# An antibody Fv against CGG triplet repeat-binding protein 1

The surface that this antibody covers is rich in lysines and aromatic rings, spread over two helices and the loops leading into them. It belongs to CGG triplet repeat-binding protein 1 from Trichinella, and the sequence shown may be a single domain. Every structure and every effect on binding described here is a computer prediction, with nothing measured.

Target: MPKVKSKPSKKLIDLVNEYGSDILSTDNTVLFCKACGKTINHEKKYFVYQHLQTAKHKSATEKMKTEISDRTMHGIH

Starting Fv: VH: QVQLVQSGAEVVKPGASVKVSCKASGYTFTKYYIHWVRQAPGQGLEWIGSIDPSSGDINYAQKFQGRATLTVDTSISTAYMELSRLRSDDTAVYYCTRDRDDDDDYFDVWGKGTTVTVSS VL: DIVMTQTPLSLSVTPGQPASISCKSSQSLLDFDGDISLSWYLQKPGQSPQSLIYKASTRASGVPDRFSGSGSGTDFTLKISRVEAEDVGVYYCGQHLQLPFTFGSGTKVEIK

This is the structural model for those sequences.
């Protein structure tokens, strides 16, 4: 049985706002990394930080930021 | 009362394996992660790994990946840590501890420790 | 890995006098909820560790109010306002922000 908190994870929305909705997304139940194309286990906050500190995440985030910047520069959006 | 009761002291030879048990009582075993932490003589605390008794999800510190094996038996509310290919520097007291539920992630209950001595 | 540095390594304290222990982390321990993932533990002679403080400043259940924690970011302090004989032992800070969990090297507190 999965462990369930007594409150919704409103703080996941704060995390998404900090990193940008083009990098992360959430519906308060699932946390999704758009840069890596996968869900992030958020049962424990330290699992979230483990994902965010990986070289794979950082590299994927940089590639995604470059794509967004290129589209804005060429008037594509 | 919440307790973690560990198995007794072990003396083993280099190259062997040891399996330490940690029996939980006084709470719902599957609601809390179990962590393993060791302390070499006169030294500080070193995290080994964790297991979620409900899902079987395991995390190891890189240093112990491939040598430590964490398991649970939920029918008897017991966690196990097996450490293989033992060396003299694995001599330590091995603690099980639980990760407090929800947003307050710290070790709120500790076992009394199991002394493992690796002696040639 | 997050490195935790404790100072001093030992304290010899006259009974009834204050004690102060420093802990520094190699990176911020502030999480996205605004919580500080820093805890303090006491290991009395011959015993397993026990929780004293979590979230940098919140006392665990049953811990006397002479223990207080403070700090933010990377610099943390545990204070004992009046050291008693039962406070003898080794104090550890530990971070719970990310795996692997890591601890300071410990501060031994003795009565002189």
């Amino acid at each position: 049985m999965p462990k369930v908190k007594s409150k919704p994870s409103k703080k996941l929305i704060d995390l998404v706002n900090e990193y940008g909705s083009d990098i992360l997304s959430t519906d308060n139940t699932v946390l999704f990394c758009k840069a890596c194309g996968k869900t992030i286990n958020h049962e424990k906050k330290y699992f979230v930080y483990q994902h965010l500190q990986t070289a794979k995440h950082k590299s994927a985030t940089e590639k995604m930021k470059t794509e967004i910047s290129d589209r804005t520069m060429h008037g594509i959006h | 009362q919440v307790q973690l009761v560990q198995s007794g002291a072990e003396v083993v030879k280099p190259g062997a394996s040891v399996k330490v048990s940690c029996k939980a009582s006084g709470y719902t075993f599957t609601k809390y992660y179990i962590h393993w932490v060791r302390q070499a003589p006169g030294q500080g605390l070193e995290w080994i790994g964790s297991i979620d008794p409900s899902s079987g999800d395991i995390n190891y510190a890189q240093k112990f990946q491939g040598r430590a094996t964490l398991t649970v038996d939920t029918s008897i509310s017991t966690a196990y840590m097996e450490l293989s290919r033992l060396r003299s520097d694995d001599t330590a007291v091995y603690y099980c501890t639980r990760d407090r539920d929800d947003d307050d992630d710290y070790f709120d209950v500790w076992g009394k420790g199991t002394t493992v001595t690796v002696s040639s | 890995d997050i490195v935790m540095t404790q100072t001093p390594l030992s304290l010899s304290v006259t009974p009834g006098q204050p004690a102060s222990i420093s802990c520094k982390s190699s990176q911020s321990l502030l999480d996205f909820d605004g919580d500080i993932s820093l805890s303090w533990y006491l290991q009395k002679p011959g015993q397993s560790p026990q929780s004293l403080i979590y979230k940098a400043s919140t006392r665990a259940s049953g811990v006397p109010d002479r223990f207080s924690g403070s700090g933010s970011g990377t610099d943390f302090t545990l204070k004992i306002s009046r050291v008693e004989a039962e406070d003898v032992g080794v104090y550890y800070c530990g971070q719970h922000l990310q795996l692997p969990f890591t601890f300071g090297s410990g501060t031994k507190v003795e009565i002189k």

Binder residues carry H: for the heavy chain or L: for the light chain, while target residues have no prefix. Numbering runs sequentially along each chain and follows no antibody scheme. Each trial applies one or more swaps to the incumbent, the best design so far, and is judged against it.

## The helical face and the rim around Y46

Trial 1 makes the swap L:F32W in CDR-L1, and predicted affinity is essentially unchanged. The phenylalanine lies against K11, L12, L15, K45, V48 and Y49, spanning both helices, and its backbone hydrogen-bonds to Y49. Tryptophan keeps most of this, giving up L12 but gaining a hydrogen bond to the K11 backbone, which its ring NH can donate. Elsewhere, the H:K31 backbone bond to K3 and the H:D103 salt bridge to K5 disappear. Gains and losses may cancel, and the starting design remains the incumbent.

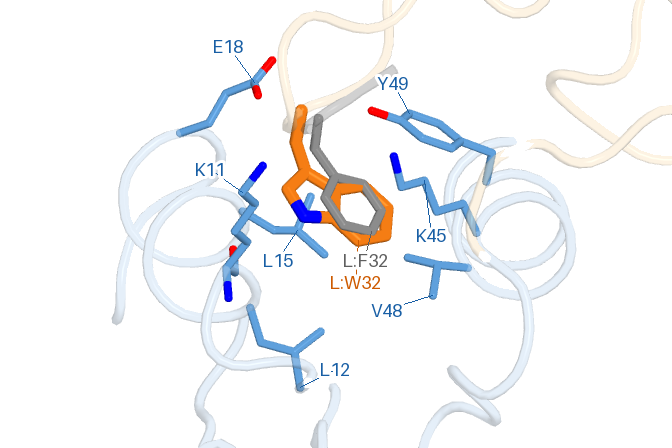
L:F32W beside K11, L15, K45, V48 and Y49, with the old side chain in gray, the new one in orange and target residues in blue. Each close-up shows one of several predicted models, with close polar atoms joined by dashes; the text follows the consensus of the predictions, so the two can differ.

Trial 2 combines H:R100W and H:D102E in CDR-H3 with L:L99Q in CDR-L3, and is inferior by the score. Position H:100 keeps its backbone hydrogen bond to K44, and H:102 only grazes that lysine with either acid. The clearer change is at L:99, where leucine rests against Y46, F47 and Q50 but glutamine retains only Y46. A polar amide may cover these rings less well, although the three swaps cannot be separated. The bridge to K5 is also lost.

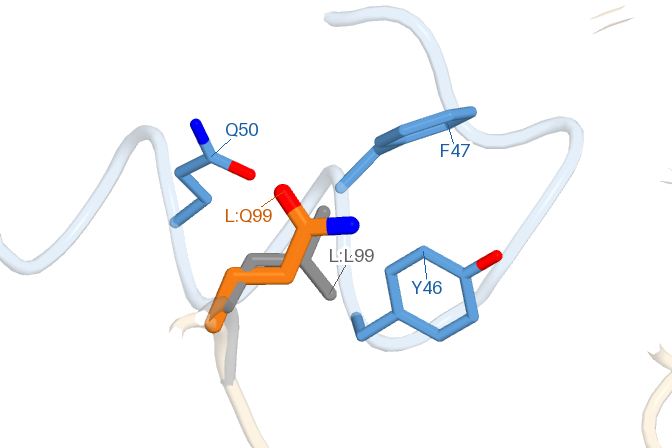
L:L99Q with Y46, F47 and Q50.

Trial 3, H:H35L in CDR-H1, brings neither a predicted gain nor a loss. The histidine only brushes Y46, and leucine makes no lasting contact, so little seems to be at stake. The bridge from H:D103 to K5 again vanishes without a penalty, and the incumbent stands.

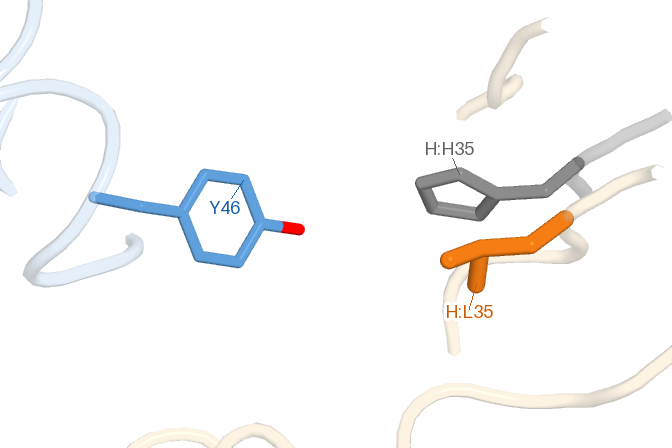
H:H35L near Y46.

## Around the lysines K44 and K45

In trial 4, H:Y33V, L:D31N and L:F32Y together lower the predicted affinity. In CDR-H1, H:Y33 hydrogen-bonds to E43 and lies against K3, E43, K44 and F47. The short valine, with no hydroxyl, touches only K44 and F47. Asparagine at L:31 trades a salt bridge with K45 for a hydrogen bond to Y49, while tyrosine at L:32 loses L12, V48 and the backbone bond to Y49. New hydrogen bonds from H:H35 to Y46 and from H:D57 to N41 apparently do not compensate. Any of the three swaps could be responsible.

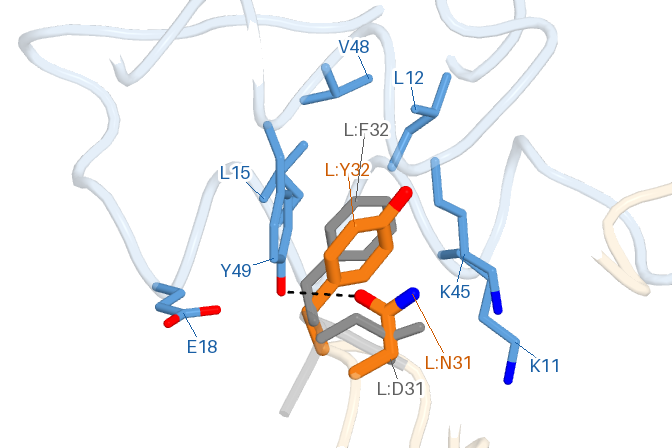
L:F32Y and L:D31N among K11, L12, L15, K45, V48 and Y49.

Trial 5 lengthens a CDR-H3 acid with H:D103E, and the result is level by the score. Aspartate forms the bridge to K5 and leans on K45, whereas glutamate merely skims K7 and K45. The swap is not kept, but it adds to the evidence that the bridge to K5 contributes little.

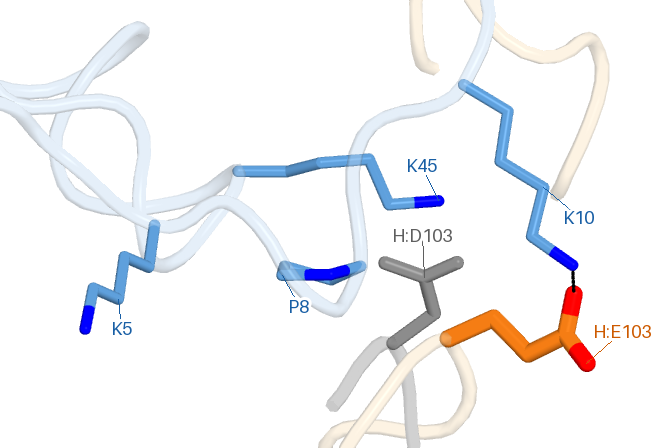
H:D103E with K5, P8, K10 and K45.

Trial 6 introduces H:D101E, L:D31I and L:F32M, for a predicted loss. Either acid at H:101 has only marginal contact with K44. Isoleucine at L:31 still touches K45 but cannot pair with its charge, and it loses Y49. Methionine at L:32 reaches L15 and Y19 in place of the broad patch under the phenylalanine. H:D103 switches from K5 to K11 and gains a backbone bond to K45, while H:Y33 lies less closely against E43. Losing both a charge and a flat ring from CDR-L1 is a plausible cause, though neither is tested alone.

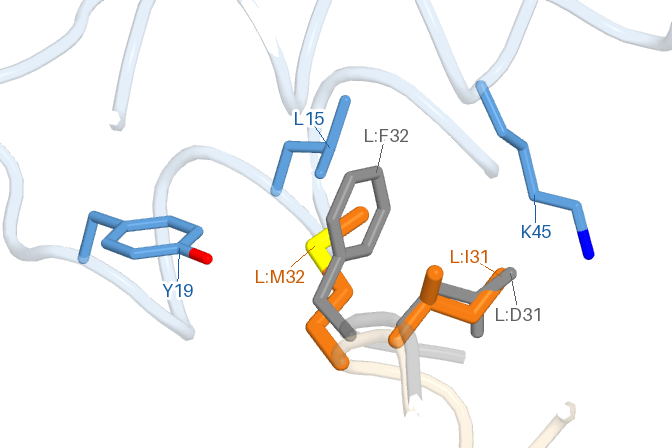
L:F32M and L:D31I with L15, Y19 and K45, the old binder laid onto the new pose.

Trial 7 lengthens a CDR-H3 acid with H:D99E, and predicted affinity is higher. Aspartate already forms a salt bridge with K44, and it both touches and hydrogen-bonds to Y46. Glutamate keeps all of this and also settles against K44. The extra methylene probably lets the side chain lie along the lysine while its carboxylate still serves both partners. The gain comes despite the loss of the H:Y33 contact with K3 and the H:R100 backbone bond to K44. H:E99 is carried forward in the new incumbent.

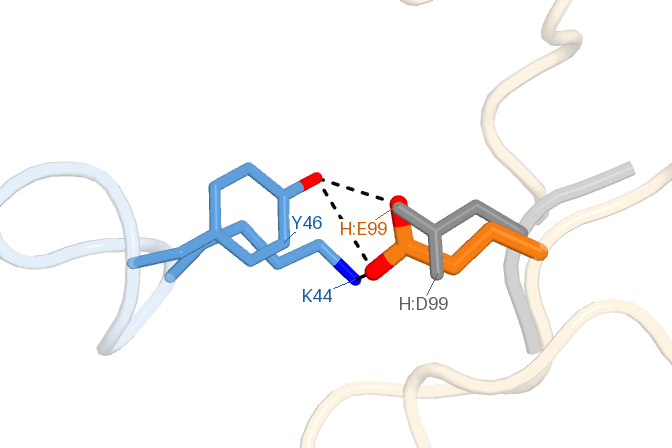
H:D99E with K44 and Y46.

Trial 8 applies H:Y33Q, L:D31K and L:L97K, and predicted affinity is far lower. The variant cannot be placed reliably on the target, so only the old contacts can guide an explanation. Glutamine removes the ring that lies against E43, K44 and F47. Lysine at L:31 puts a positive charge where an acid pairs with K45, which would be expected to repel. At L:97 in CDR-L3, lysine replaces a leucine touching Y49. The charge reversal is a natural suspect, but the trial does not isolate it.

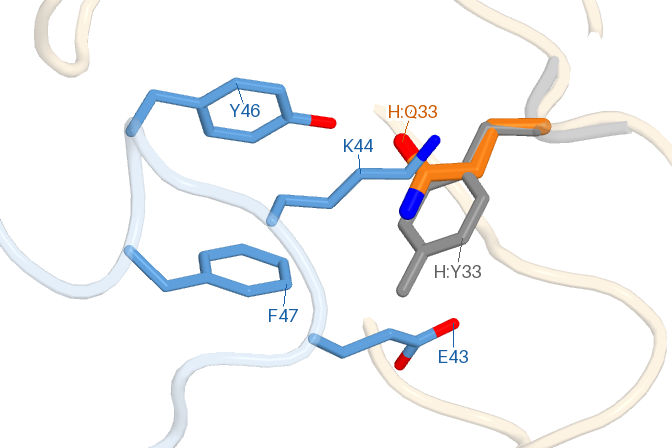
H:Y33Q with E43, K44, Y46 and F47, the variant laid onto the earlier design's pose.

## The light-chain loops and the aromatic patch

Trial 9 repeats L:F32W, now alongside H:E99, and predicted affinity holds steady. The indole again adds a hydrogen bond to the K11 backbone, this time giving up contact with K10 and L12. The rest of the patch and the backbone bond to Y49 persist. The two rings appear roughly interchangeable when nothing else changes, and the incumbent keeps phenylalanine.

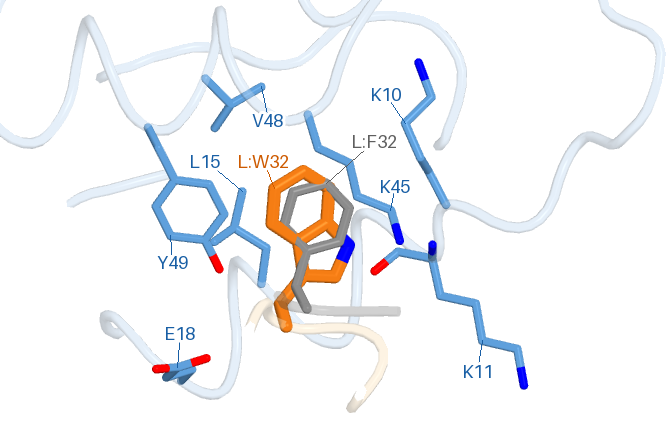
L:F32W with K10, K11, L15, K45, V48 and Y49.

Trial 10 joins L:D31S and L:F32S with L:F101Y in CDR-L3, and the predicted loss is large. No dependable model of the complex emerges. Serine has neither the charge to bridge K45 from L:31 nor the bulk to span the helices from L:32. Tyrosine adds a hydroxyl to a ring that rests against Y46. Stripping CDR-L1 could be enough to explain the result, but L:F101Y may contribute.

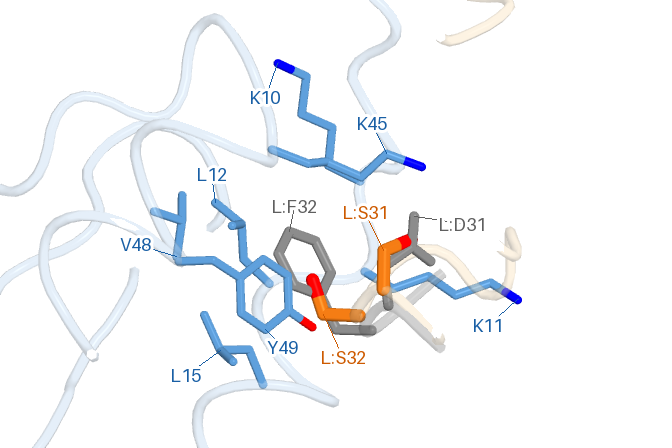
L:F32S and L:D31S with K11, L12, L15, K45, V48 and Y49, the variant laid onto the earlier design's pose.

With L:Q98Y in CDR-L3, trial 11 is on a par with the incumbent by the score. Glutamine touches Y49, and tyrosine extends the contact to Q53. The ring seems to fit, but the added surface brings no clear benefit by itself, and the swap is not retained.

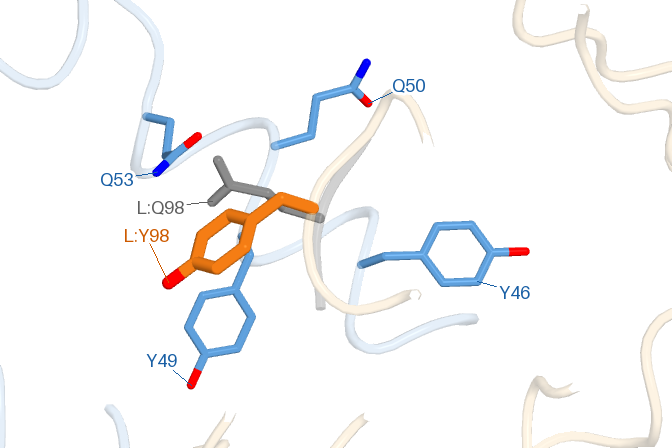
L:Q98Y with Y46, Y49, Q50 and Q53.

Trial 12, comprising H:Y33T, L:D35I and L:F101Y, is far inferior by the score. Its position on the target is too uncertain for new contacts to be read. Threonine is probably too short to reproduce the tyrosine's reach to E43, and isoleucine removes the salt bridge from L:35 in CDR-L1 to K45. L:F101Y again alters the ring beside Y46. That swap has now appeared in two large predicted losses, each time with other drastic changes, so its own effect is unknown.

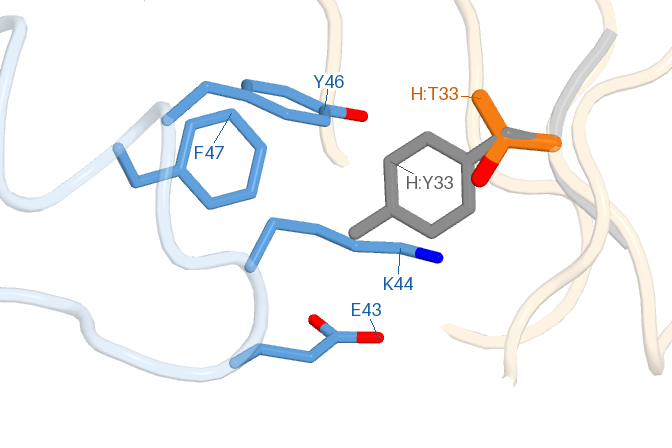
H:Y33T with E43, K44, Y46 and F47, the variant laid onto the earlier design's pose.

Trial 13 brings together L:F32W, L:L97K and L:Q98Y, and the design is superior by the score. Tryptophan now hydrogen-bonds to the backbones of both K10 and K11. It lies against K10, D14, L15, K45, V48 and Y49, with D14 new and the side contacts to K11 and L12 gone. Lysine at L:97 keeps the contact with Y49, plausibly through its hydrocarbon stem. Tyrosine at L:98 touches Y49 and Q53 and now hydrogen-bonds to Q53, while L:D33 loses touch with K11.

Each aromatic swap is neutral alone, so the gain may come from their combination, from the lysine or from all three. The result also suggests that L:L97K is not the main problem in trial 8. All three swaps join H:E99 in the new incumbent.

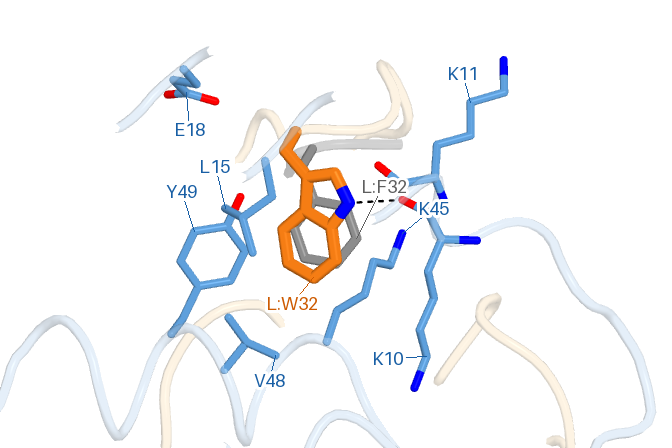
L:F32W with K10, K11, L15, K45, V48 and Y49.

## The heavy-chain margins and the ring of Y46

Trial 14 places H:N59L in CDR-H2, with no appreciable change in predicted affinity. Asparagine only just reaches F47 and Q50, whereas leucine rests against F47. However, L:L99 loses F47, so one leucine may simply take over from another. L:W32 also shifts from K10 and D14 toward K11, which L:D33 touches again. The incumbent stays.

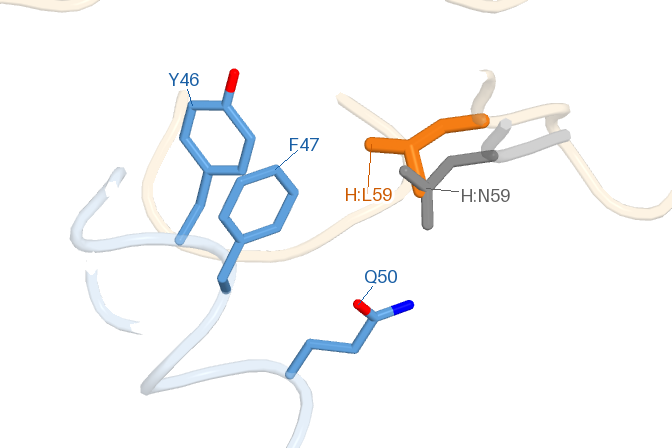
H:N59L with Y46, F47 and Q50.

In trial 15, H:F107L in CDR-H3 leaves predicted affinity about where it is. Neither side chain has a sustained contact with the target. Elsewhere, H:N59 meets F47, L:D33 meets K11 and L:Q27 hydrogen-bonds to Q53, while H:D52 loses its salt bridge with K3 and L:W32 lets go of K10. These scattered shifts bring no net benefit, and the swap is dropped.

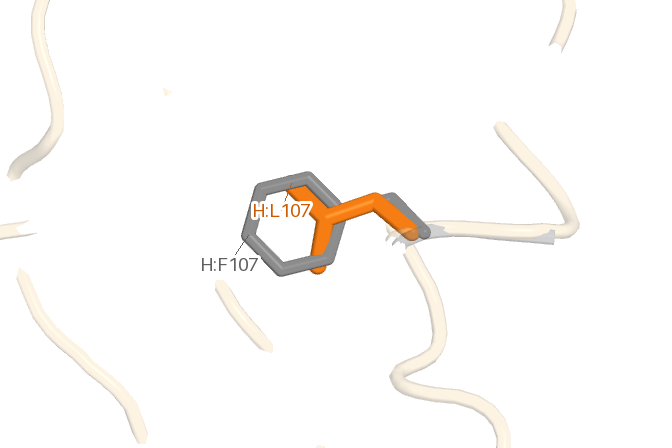
H:F107L, with no target residue close enough to be drawn.

Trial 16, H:I58T in CDR-H2, is also neutral by the score. Neither residue engages the target, which probably explains the tolerance. The hydrogen bond to Q53 passes from L:Y98 to L:Q27, and the incumbent is unchanged.

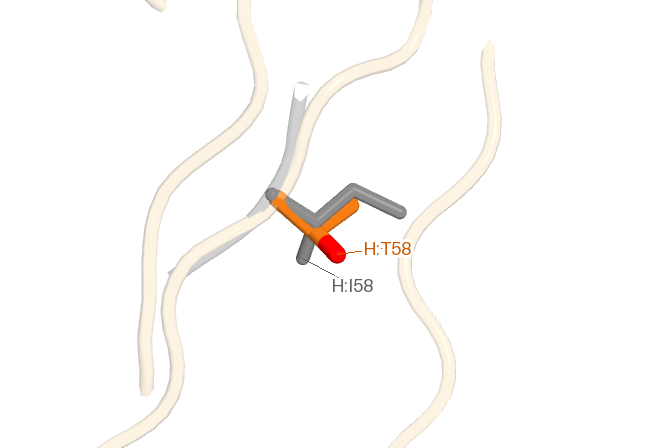
H:I58T, with no target residue near enough to be shown.

Trial 17 replaces a CDR-H3 acid with a ring, H:D105F, and shows no clear predicted gain or loss. Aspartate bridges to K44 and touches Y46, and phenylalanine keeps only Y46. The bridge may be dispensable because H:E99 also pairs with K44, or the ring may make up for it. L:W32 again moves from K10 and D14 toward K11. Aspartate is retained.

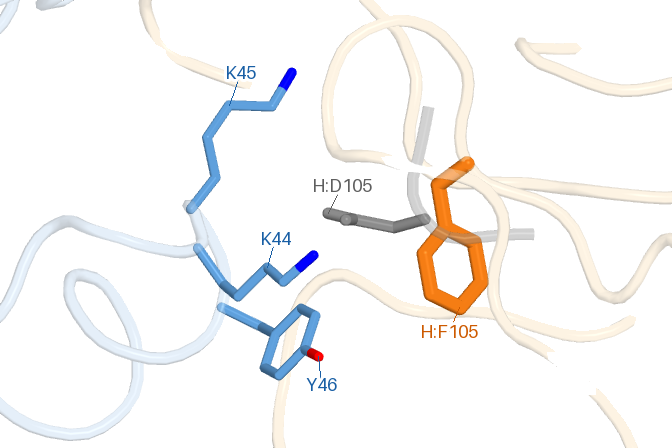
H:D105F with K44, K45 and Y46.

Trial 18 makes the swap L:L99P in CDR-L3, and predicted affinity is much the same. Leucine lies against Y46 and F47, proline against Y46 and Q50. H:N59 gains a hydrogen bond to Q50, and H:E99 sits less snugly against K44. Like the glutamine in trial 2, proline loses F47, so that contact alone is unlikely to explain the earlier result. Leucine stays.

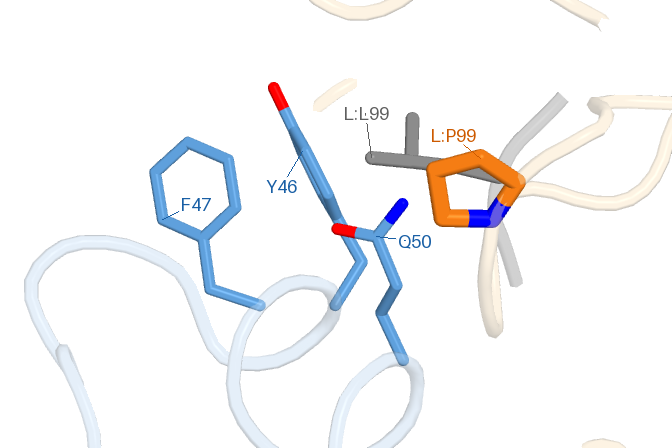
L:L99P with Y46, F47 and Q50.

## The interface as a whole

The best design overall is that of trial 13, which carries H:D99E, L:F32W, L:L97K and L:Q98Y. Its predicted affinity is far higher than that of the starting Fv, and its interface is modelled with moderate confidence.

Final Fv: VH: QVQLVQSGAEVVKPGASVKVSCKASGYTFTKYYIHWVRQAPGQGLEWIGSIDPSSGDINYAQKFQGRATLTVDTSISTAYMELSRLRSDDTAVYYCTRERDDDDDYFDVWGKGTTVTVSS VL: DIVMTQTPLSLSVTPGQPASISCKSSQSLLDWDGDISLSWYLQKPGQSPQSLIYKASTRASGVPDRFSGSGSGTDFTLKISRVEAEDVGVYYCGQHKYLPFTFGSGTKVEIK

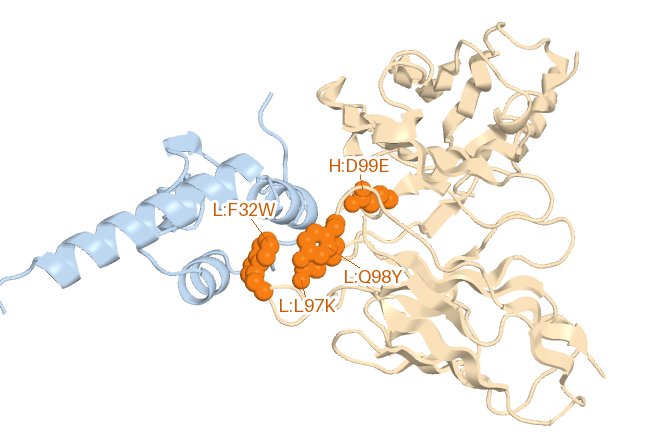
The whole final complex, with the target in pale blue, the binder in pale orange and the side chains that differ from the start as orange spheres.

The predictions favor a binder that meets the target's lysines with acids and its nonpolar patches with rings. The best-supported choice is glutamate at H:99, which engages both K44 and Y46. K45 is served by aspartates at L:31, L:33 and L:35. A large aromatic at L:32 spans L15, K45, V48 and Y49, and tryptophan is favored there when accompanied by L:K97 and L:Y98 along Y49 and Q53. Tyrosine at H:33 covers E43, K44 and F47, while nonpolar side chains at L:99 and L:101 rest against Y46.

The changes to avoid are removing or reversing the negative charge around K45, shrinking L:32 and replacing H:Y33 with a smaller residue. Each accompanies predicted losses, although always together with other swaps. Positions H:35, H:58, H:59, H:103, H:105 and H:107 tolerate the single swaps tried but offer no predicted gain from them.